Substitutions in a nanobody against ADP-ribosyl-(dinitrogen reductase) hydrolase

The target was ADP-ribosyl-(dinitrogen reductase) hydrolase.

Target sequence: MAQSATPNLQISPSVQQKLAGKKPPVKQDEILQCFANREGKFLLDTREDHKSDPPTRWFIAETNFGRKLKIAFIPRGAVVTIRTAYDPNDDELRIYNKHGMQTN

Starting nanobody, numbered sequentially along the chain: EVQLVESGGGLVQPGRSLTLSCAASGFTVSGDVMGWYRQAPGKQRELVALIMGRVPMYADSVKGRFTISRDNAKNSIYLQMNSLRPEDTALYYCAKRDPNSSGKTPKERKYWGQGTQVTVSS

This is the structural model for those sequences.
Amino acid sequence: MAQSATPNLQISPSVQQKLAGKKPPVKQDEILQCFANREGKFLLDTREDHKSDPPTRWFIAETNFGRKLKIAFIPRGAVVTIRTAYDPNDDELRIYNKHGMQTN
Amino acid sequence: EVQLVESGGGLVQPGRSLTLSCAASGFTVSGDVMGWYRQAPGKQRELVALIMGRVPMYADSVKGRFTISRDNAKNSIYLQMNSLRPEDTALYYCAKRDPNSSGKTPKERKYWGQGTQVTVSS
């Protein structure tokens, strides 16, 4: 199978619609910027009611214009599938700063 | 010392192809997140593509036309640009994150090359 056009960053139509409904809307380019600007680790989502295989991972990073986004995704080989992205609340920022921004 | 040197730019007609190269020294490209960015006159520098491990990712404006790749033996990354359009005209930069720059803007938290010019014109 010679699939040269398979996207490596996948966002389903239903997730695209969810992202467009955020306030402000979250664009795919902002998600890409967050991956490029990441300073912390990817954390696992271990909540029982959000189990997936492979497990969902998440991180918080800034867009090029300073907007902070929480990105949740599932890695599958060379493909990343976006589950959601949104402006994190203060508790999520605190958790990520404590667990995801460790040095060394 | 971290250095990034872009090459391969030029003047090409619409619909043609170019391959950009970024030779890296002072770090190993396989252990880092590398990206290609571009800046057209009067516009802000924008992310075009990045490679994280074995996962390439692309801006919507270039998806399907551009391919980022990595050659670990040459410690280099590449950008294959196909079906070039006039709106792709820009100064193209490669970049990596600077781990010692906390507290700065995302742009300031990167090492940048000097750029290579791509001009797409009839």
């Amino acid at each position: 199978m010679a699939q040269s056009a398979t996207p490596n960053l996948q966002i389903s139509p239903s997730v695209q619609q969810k992202l467009a409904g955020k306030k402000p809307p979250v664009k795919q380019d902002e998600i890409l910027q967050c991956f490029a600007n990441r300073e912390g680790k990817f954390l696992l989502d271990t909540r029982e009611d959000h189990k997936s295989d492979p497990p969902t991972r998440w991180f918080i990073a800034e867009t090029n214009f300073g907007r902070k986004l929480k990105i949740a995704f599932i890695p599958r080989g060379a493909v990343v599938t976006i589950r959601t992205a949104y402006d994190p609340n203060d508790d999520e920022l605190r958790i990520y700063n404590k667990h995801g921004m460790q040095t060394n | 010392e971290v250095q990034l040197v872009e090459s391969g730019g030029g003047l090409v007609q619409p619909g043609r192809s170019l391959t950009l190269s970024c030779a890296a020294s002072g770090f190993t490209v396989s252990g880092d997140v590398m990206g290609w960015y571009r800046q057209a006159p009067g516009k802000q520098r924008e992310l075009v593509a990045l490679i994280m491990g074995r996962v390439p990712m692309y801006a919507d404006s270039v998806k399907g036309r551009f391919t980022i790749s990595r050659d670990n033996a040459k410690n280099s990354i590449y950008l294959q640009m196909n079906s070039l359009r006039p709106e792709d005209t820009a100064l193209y930069y490669c970049a990596k994150r600077d781990p010692n720059s906390s507290g700065k803007t995302p742009k300031e938290r990167k090492y940048w090359g000097q750029g290579t010019q791509v001009t797409v014109s009839s």

Nothing was measured; all structures and effects on binding were computed predictions.

R54E and M57I, both in CDR2 of the starting template, were together predicted to impair binding. The nanobody's Met57 had rested against a hydrophobic patch formed by target Leu9, Leu32, Phe35 and Val80, while Arg54 only grazed target Ala78. The variant could not be placed reliably on the target. A shorter, branched isoleucine may fill that patch poorly, but its effect could not be separated from the charge reversal.

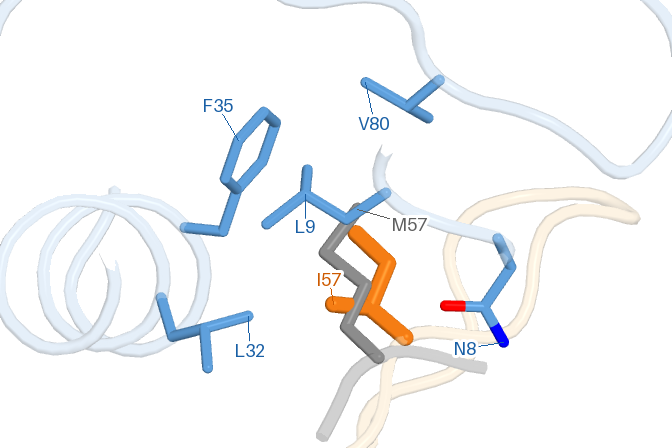
M57I beside target Leu9, Leu32, Phe35 and Val80, with the old side chain gray, the new one orange and target residues blue. Throughout, dashed lines are the polar contacts of just the one model drawn; the text counts only contacts that most of the models share.

The CDR2 pair L50I and Y58L was predicted to improve binding greatly. Ile50 lay against target Leu32, Phe35 and Ala36, just as leucine had. Position 58 stayed peripheral, brushing target Gln28 and Leu32 instead of Asn8 and Leu32. These small shifts did not explain so large a gain. Both substitutions entered the template.

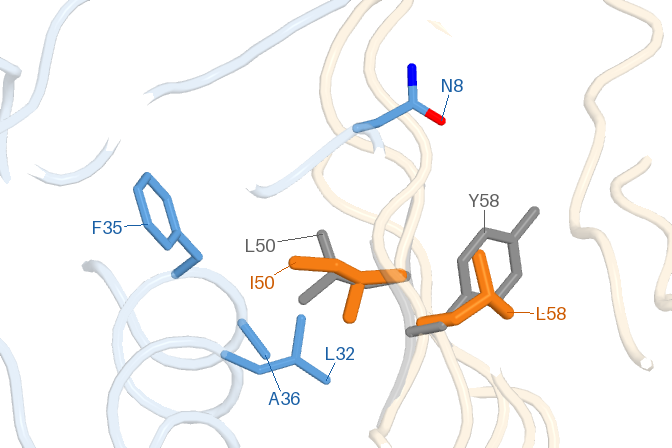
L50I and Y58L with target Asn8, Leu32, Phe35 and Ala36.

For the reversion L58Y, the predicted effect was negative. Tyrosine kept the faint contacts with target Gln28 and Leu32 and added equally faint ones with Gln3 and Asn8. This isolated a benefit from Leu58, which was retained, although the contacts offered no clear reason for it.

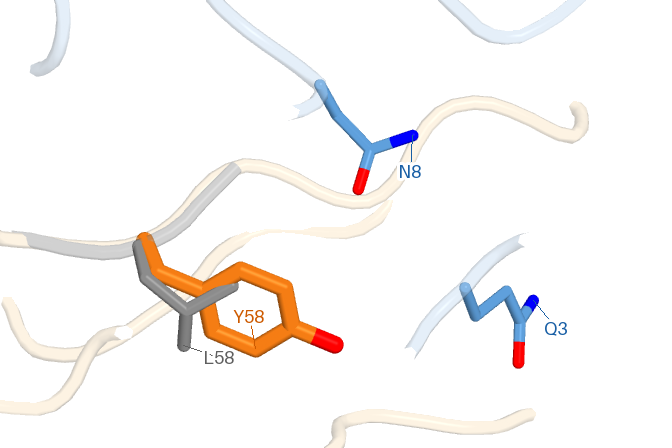
L58Y with target Gln3 and Asn8.

R97K, in CDR3, was predicted to improve binding. Arginine had hydrogen-bonded to the backbone of target Arg38, whereas lysine packed against that residue, and the nanobody's Pro106 gained contact with target Glu62. The slimmer side chain may have let the loop settle more closely. This variant became the template.

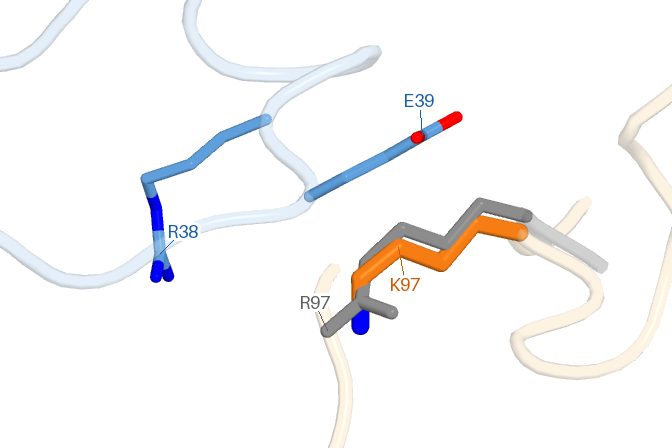
R97K with target Arg38 and Glu39.

Combining P56S in CDR2 with R109T in CDR3 had a strongly negative predicted effect. Ser56 replaced proline's packing against target Asn8 with a hydrogen bond. Arg109 had formed salt bridges with target Glu39 and Glu62, but the short, neutral threonine found no lasting partner, and the nanobody's Pro106 lost its packing against target Asn37 and Glu62. Losing the charge pairs was a plausible cause, though it was not tested alone.

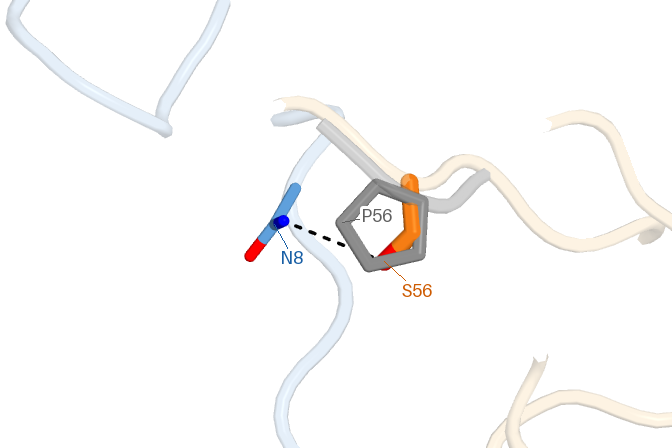
P56S with target Asn8.

The CDR3 substitution P106N was predicted to impair binding severely. Proline had sat against target Asn37 and Glu62. Asparagine kept the former, lost the latter and hydrogen-bonded to the backbone of target Thr63. The new bond apparently could not replace the fit of the proline ring or its restraint on the loop.

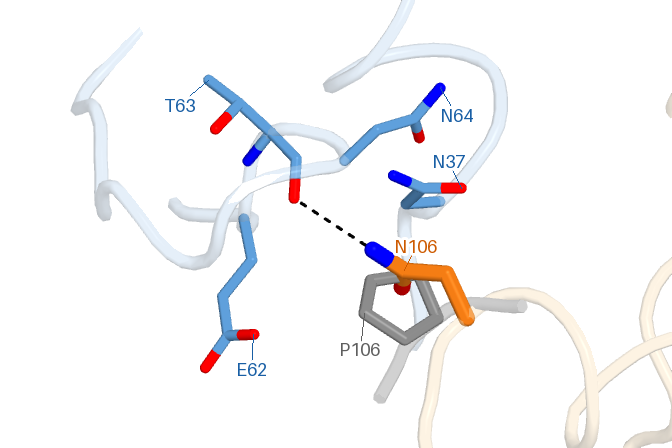
P106N with target Asn37, Glu62 and Thr63.

With A59V in CDR2 and P106S in CDR3, the predicted effect was strongly negative. Val59 pressed against target Asp29, which alanine had only skimmed, but Ser106 made just glancing contact with target Asn37 and Asn64. Packing was also lost between nanobody Gln44 and target Phe65, and between nanobody Ile50 and target Leu32. The result fitted a need for proline, though the valine may have contributed.

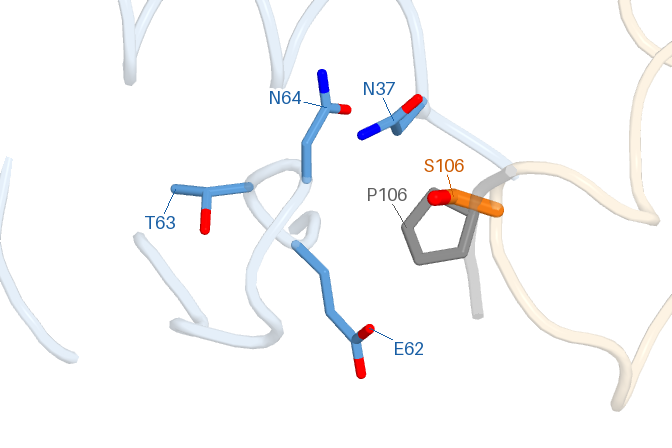
P106S with target Asn37, Glu62 and Asn64.

S102T, in CDR3, left predicted binding essentially unchanged. Neither serine nor threonine made a persistent contact with the target, so the extra methyl group probably had little to act on. The template kept Ser102.

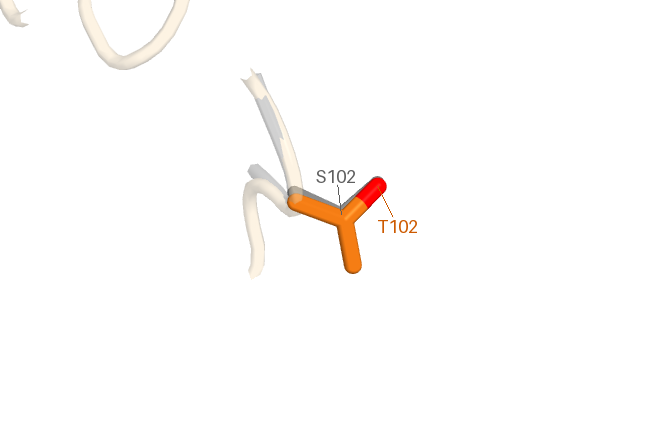
S102T, with no target residue near enough to be drawn.

The predicted effect of V55I, in CDR2, was neutral. Isoleucine preserved valine's packing against target Ala78 and Val80 but not against Asn8. This nonpolar spot seemed to accept either small branched side chain, and Val55 stayed.

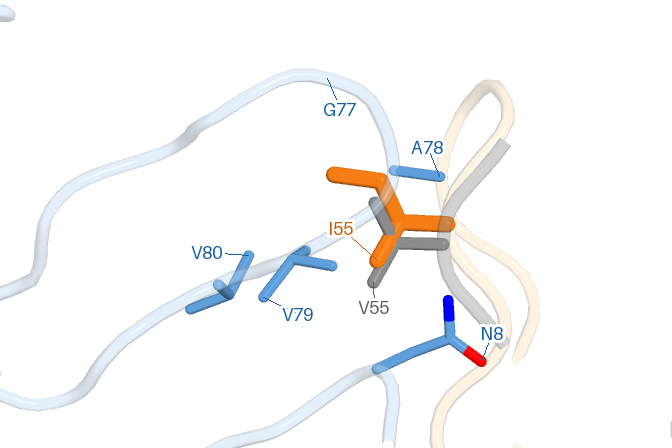
V55I with target Asn8, Ala78 and Val80.

Together, P106L and R109H in CDR3 were predicted to impair binding greatly. Leu106 lay against target Asn64 rather than Asn37 and Glu62. His109, shorter than arginine and mostly uncharged, scarcely reached target Glu39 and Glu62, and the nanobody's Asp60 lost its backbone hydrogen bond to target Asp29. A new salt bridge from nanobody Lys97 to target Glu39 apparently did not offset these losses.

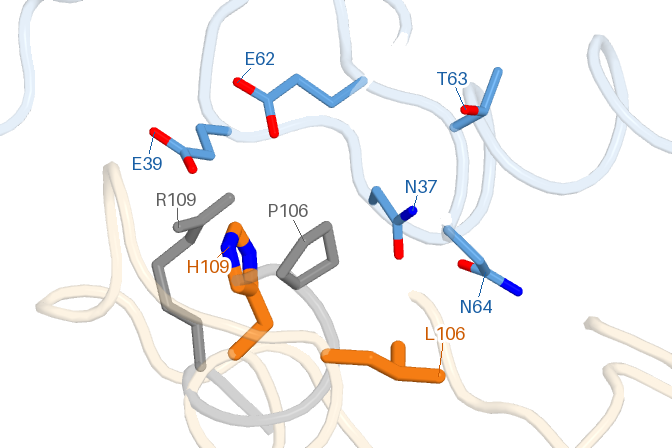
P106L and R109H with target Asn37, Glu39, Glu62 and Asn64.

K110H, in CDR3, had a large negative predicted effect. Lysine had hydrogen-bonded to the backbone of target Ala36 and to Asn37, at the end of a helix, while histidine only brushed them. The nanobody's Pro106 also shifted from target Glu62 to Asn64. Exposed carbonyls at a helix end generally suit a positive hydrogen-bond donor, and histidine probably lacked the reach and charge.

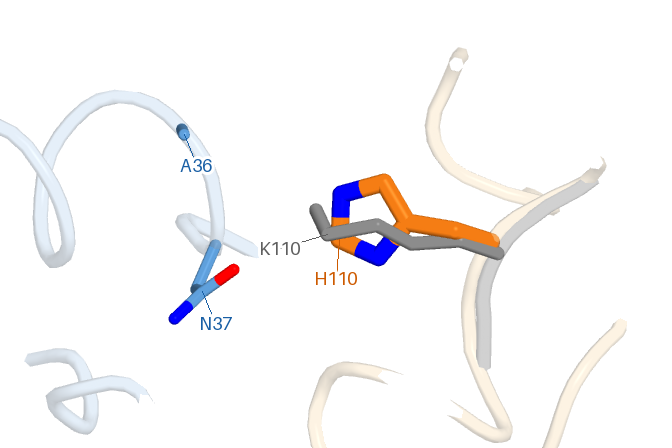
K110H with target Ala36 and Asn37.

A variant carrying V33Q in CDR1 and K110R in CDR3 was predicted to impair binding sharply. Arg110 reproduced lysine's hydrogen bonds. Where valine had made only light contact, Gln33 bonded to the backbone of target Phe35 and packed against Ala36. However, nanobody Pro106 lost its packing and Arg109 its salt bridge with target Glu62, and nanobody Gln44 came away from target Phe65. Either larger side chain may have displaced the rest of the interface.

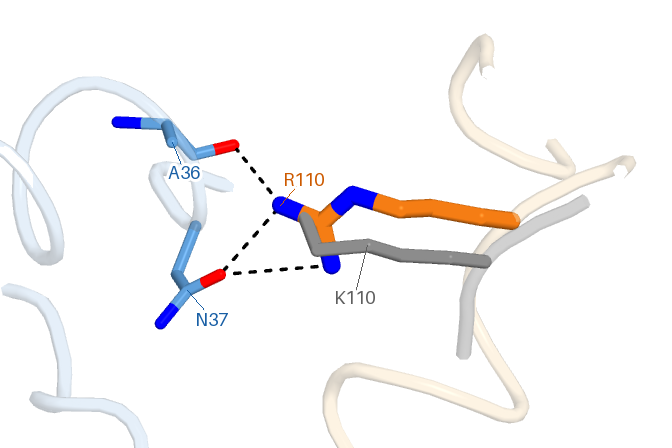
K110R with target Ala36 and Asn37.

For V55Y, in CDR2, the predicted effect was strongly negative. Tyrosine kept contact with target Ala78 and Val80, added Val79 and hydrogen-bonded to the backbone of Gly77, while losing Asn8. Isoleucine had lost Asn8 without penalty, so the bulk of the ring was the likelier problem.

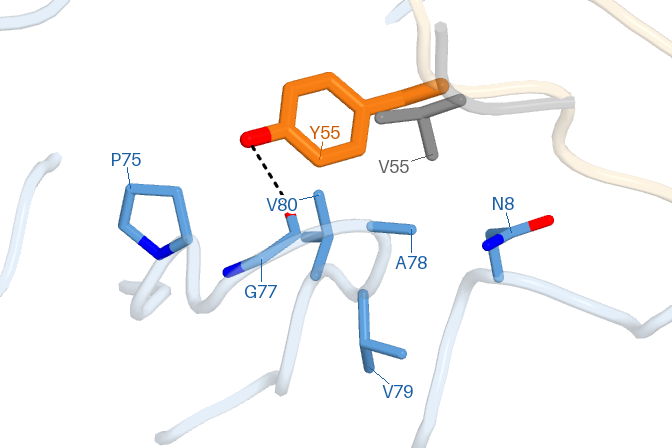
V55Y with target Asn8, Gly77, Ala78, Val79 and Val80.

M57G with A59Y, both in CDR2, was predicted to impair binding severely, and no dependable arrangement of the complex emerged. Glycine removed the side chain that had covered target Leu9, Leu32, Phe35 and Val80. Tyrosine put a large ring where alanine had just reached target Asp29 and Leu32. An emptied patch, crowding or both could have been responsible.

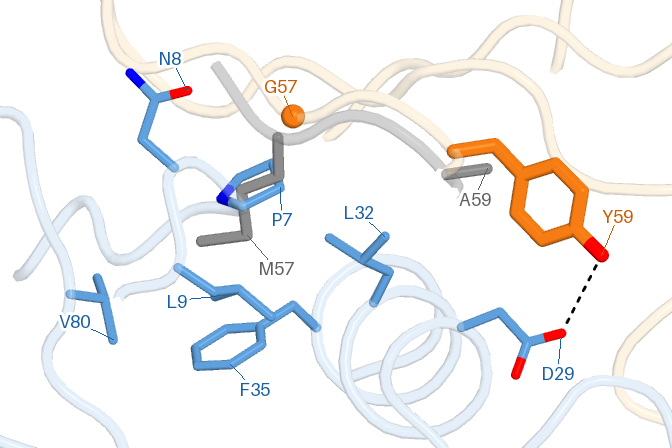
M57G and A59Y with target Leu9, Asp29, Leu32, Phe35 and Val80.

Pairing V33L in CDR1 with R109G in CDR3 gave a large negative predicted effect. Leu33 made firmer contact with target Ala36 than valine had, but Gly109 gave up both salt bridges, and nanobody Lys110 lost its bond to the target's Ala36 backbone. Nanobody Lys97 again paired with target Glu39 and again seemed an inadequate stand-in for Arg109.

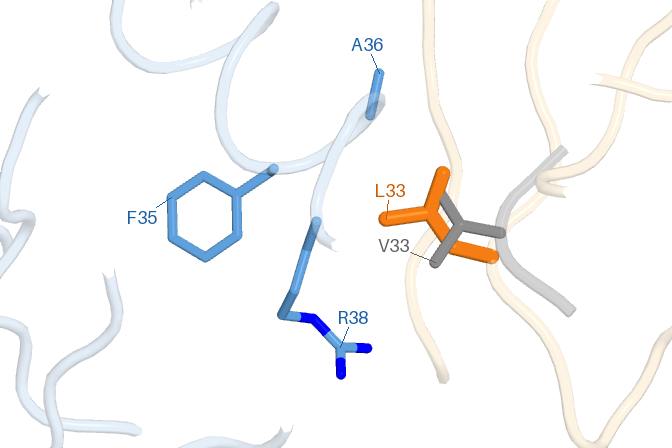
V33L with target Phe35, Ala36 and Arg38.

On its own, K110T in CDR3 was predicted to impair binding greatly. Threonine lost the hydrogen bonds to target Ala36 and Asn37 and made no stable contact in their place. As with histidine, this suggested that a polar group needed a long side chain to reach the helix end.

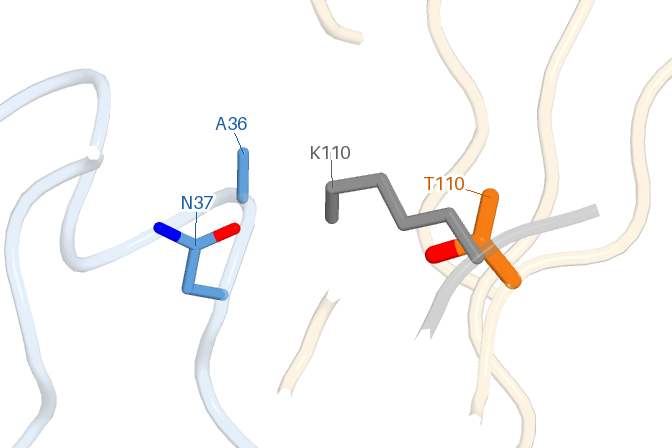
K110T with target Ala36 and Asn37.

The predicted effect of K97Q and K107L, both in CDR3, was positive. Gln97 exchanged lysine's contact with target Arg38 for packing against Asn37 and a hydrogen bond to its backbone. Leu107 rested on target Asn64, whereas lysine had had no steady partner. Either new interaction could have supplied the gain, and both substitutions joined the template.

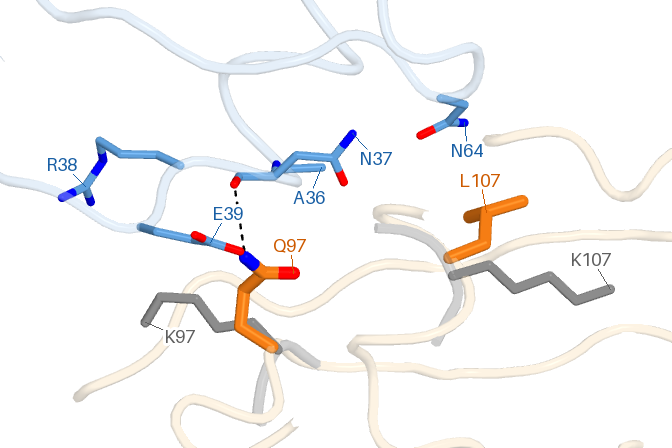
K97Q and K107L with target Asn37, Arg38 and Asn64.

P106L, made alone on this template, was predicted to impair binding. Leucine kept contact with target Asn37 but traded Glu62 for Asn64. Nanobody Leu107 in turn lost target Asn64, and Gln97 lost its hydrogen bond to the target backbone. Proline again appeared to position the surrounding loop, and it was kept.

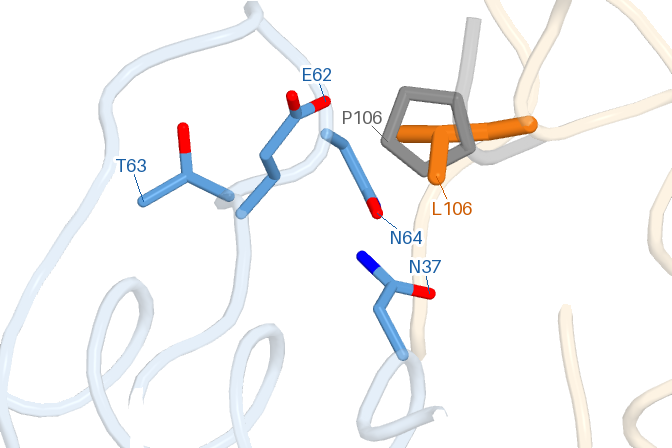
P106L with target Asn37, Glu62 and Asn64.

The best design overall carried L50I, Y58L, R97Q and K107L relative to the start. It was predicted to bind far better, and its interface was modelled with confidence.

Final nanobody: EVQLVESGGGLVQPGRSLTLSCAASGFTVSGDVMGWYRQAPGKQRELVAIIMGRVPMLADSVKGRFTISRDNAKNSIYLQMNSLRPEDTALYYCAKQDPNSSGKTPLERKYWGQGTQVTVSS

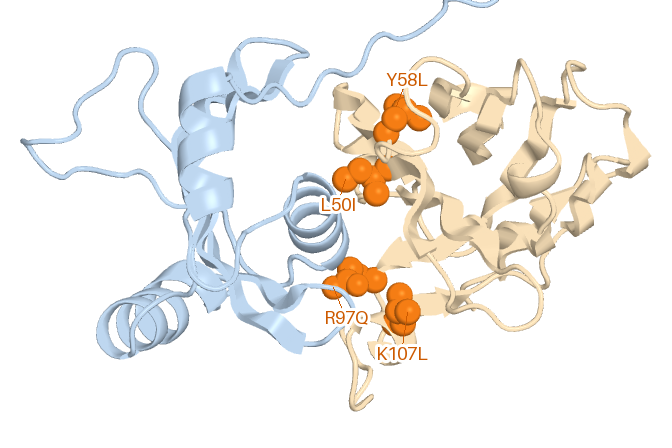
The whole final complex, with the target pale blue, the nanobody pale orange and side chains that differ from the start as orange spheres.

The predictions favored a nanobody that covered the target's hydrophobic surface around Leu32, Phe35 and Val80 with medium-sized nonpolar side chains: Leu47, Ile50, Met52, valine or isoleucine at 55, and Met57. Leucine was preferred to tyrosine at 58. In the framework, Gln44 met target Phe65 and Asp60 hydrogen-bonded to target Gln28 and Asp29, although these two positions, like 47 and 52, were never varied.

In CDR3, the predictions favored a rigid Pro106 against target Asn37 and Glu62, a long, positive Arg109 bridging target Glu39 and Glu62, and Lys110 donating hydrogen bonds to the helix end. Gln97 and Leu107 were favored as a pair. The predictions argued against replacing Pro106, shortening Lys110 or placing tyrosine at 55, and every variant lacking Met57 or Arg109 also fared worse. An added hydrogen bond was generally not worth having when established contacts were lost to make it.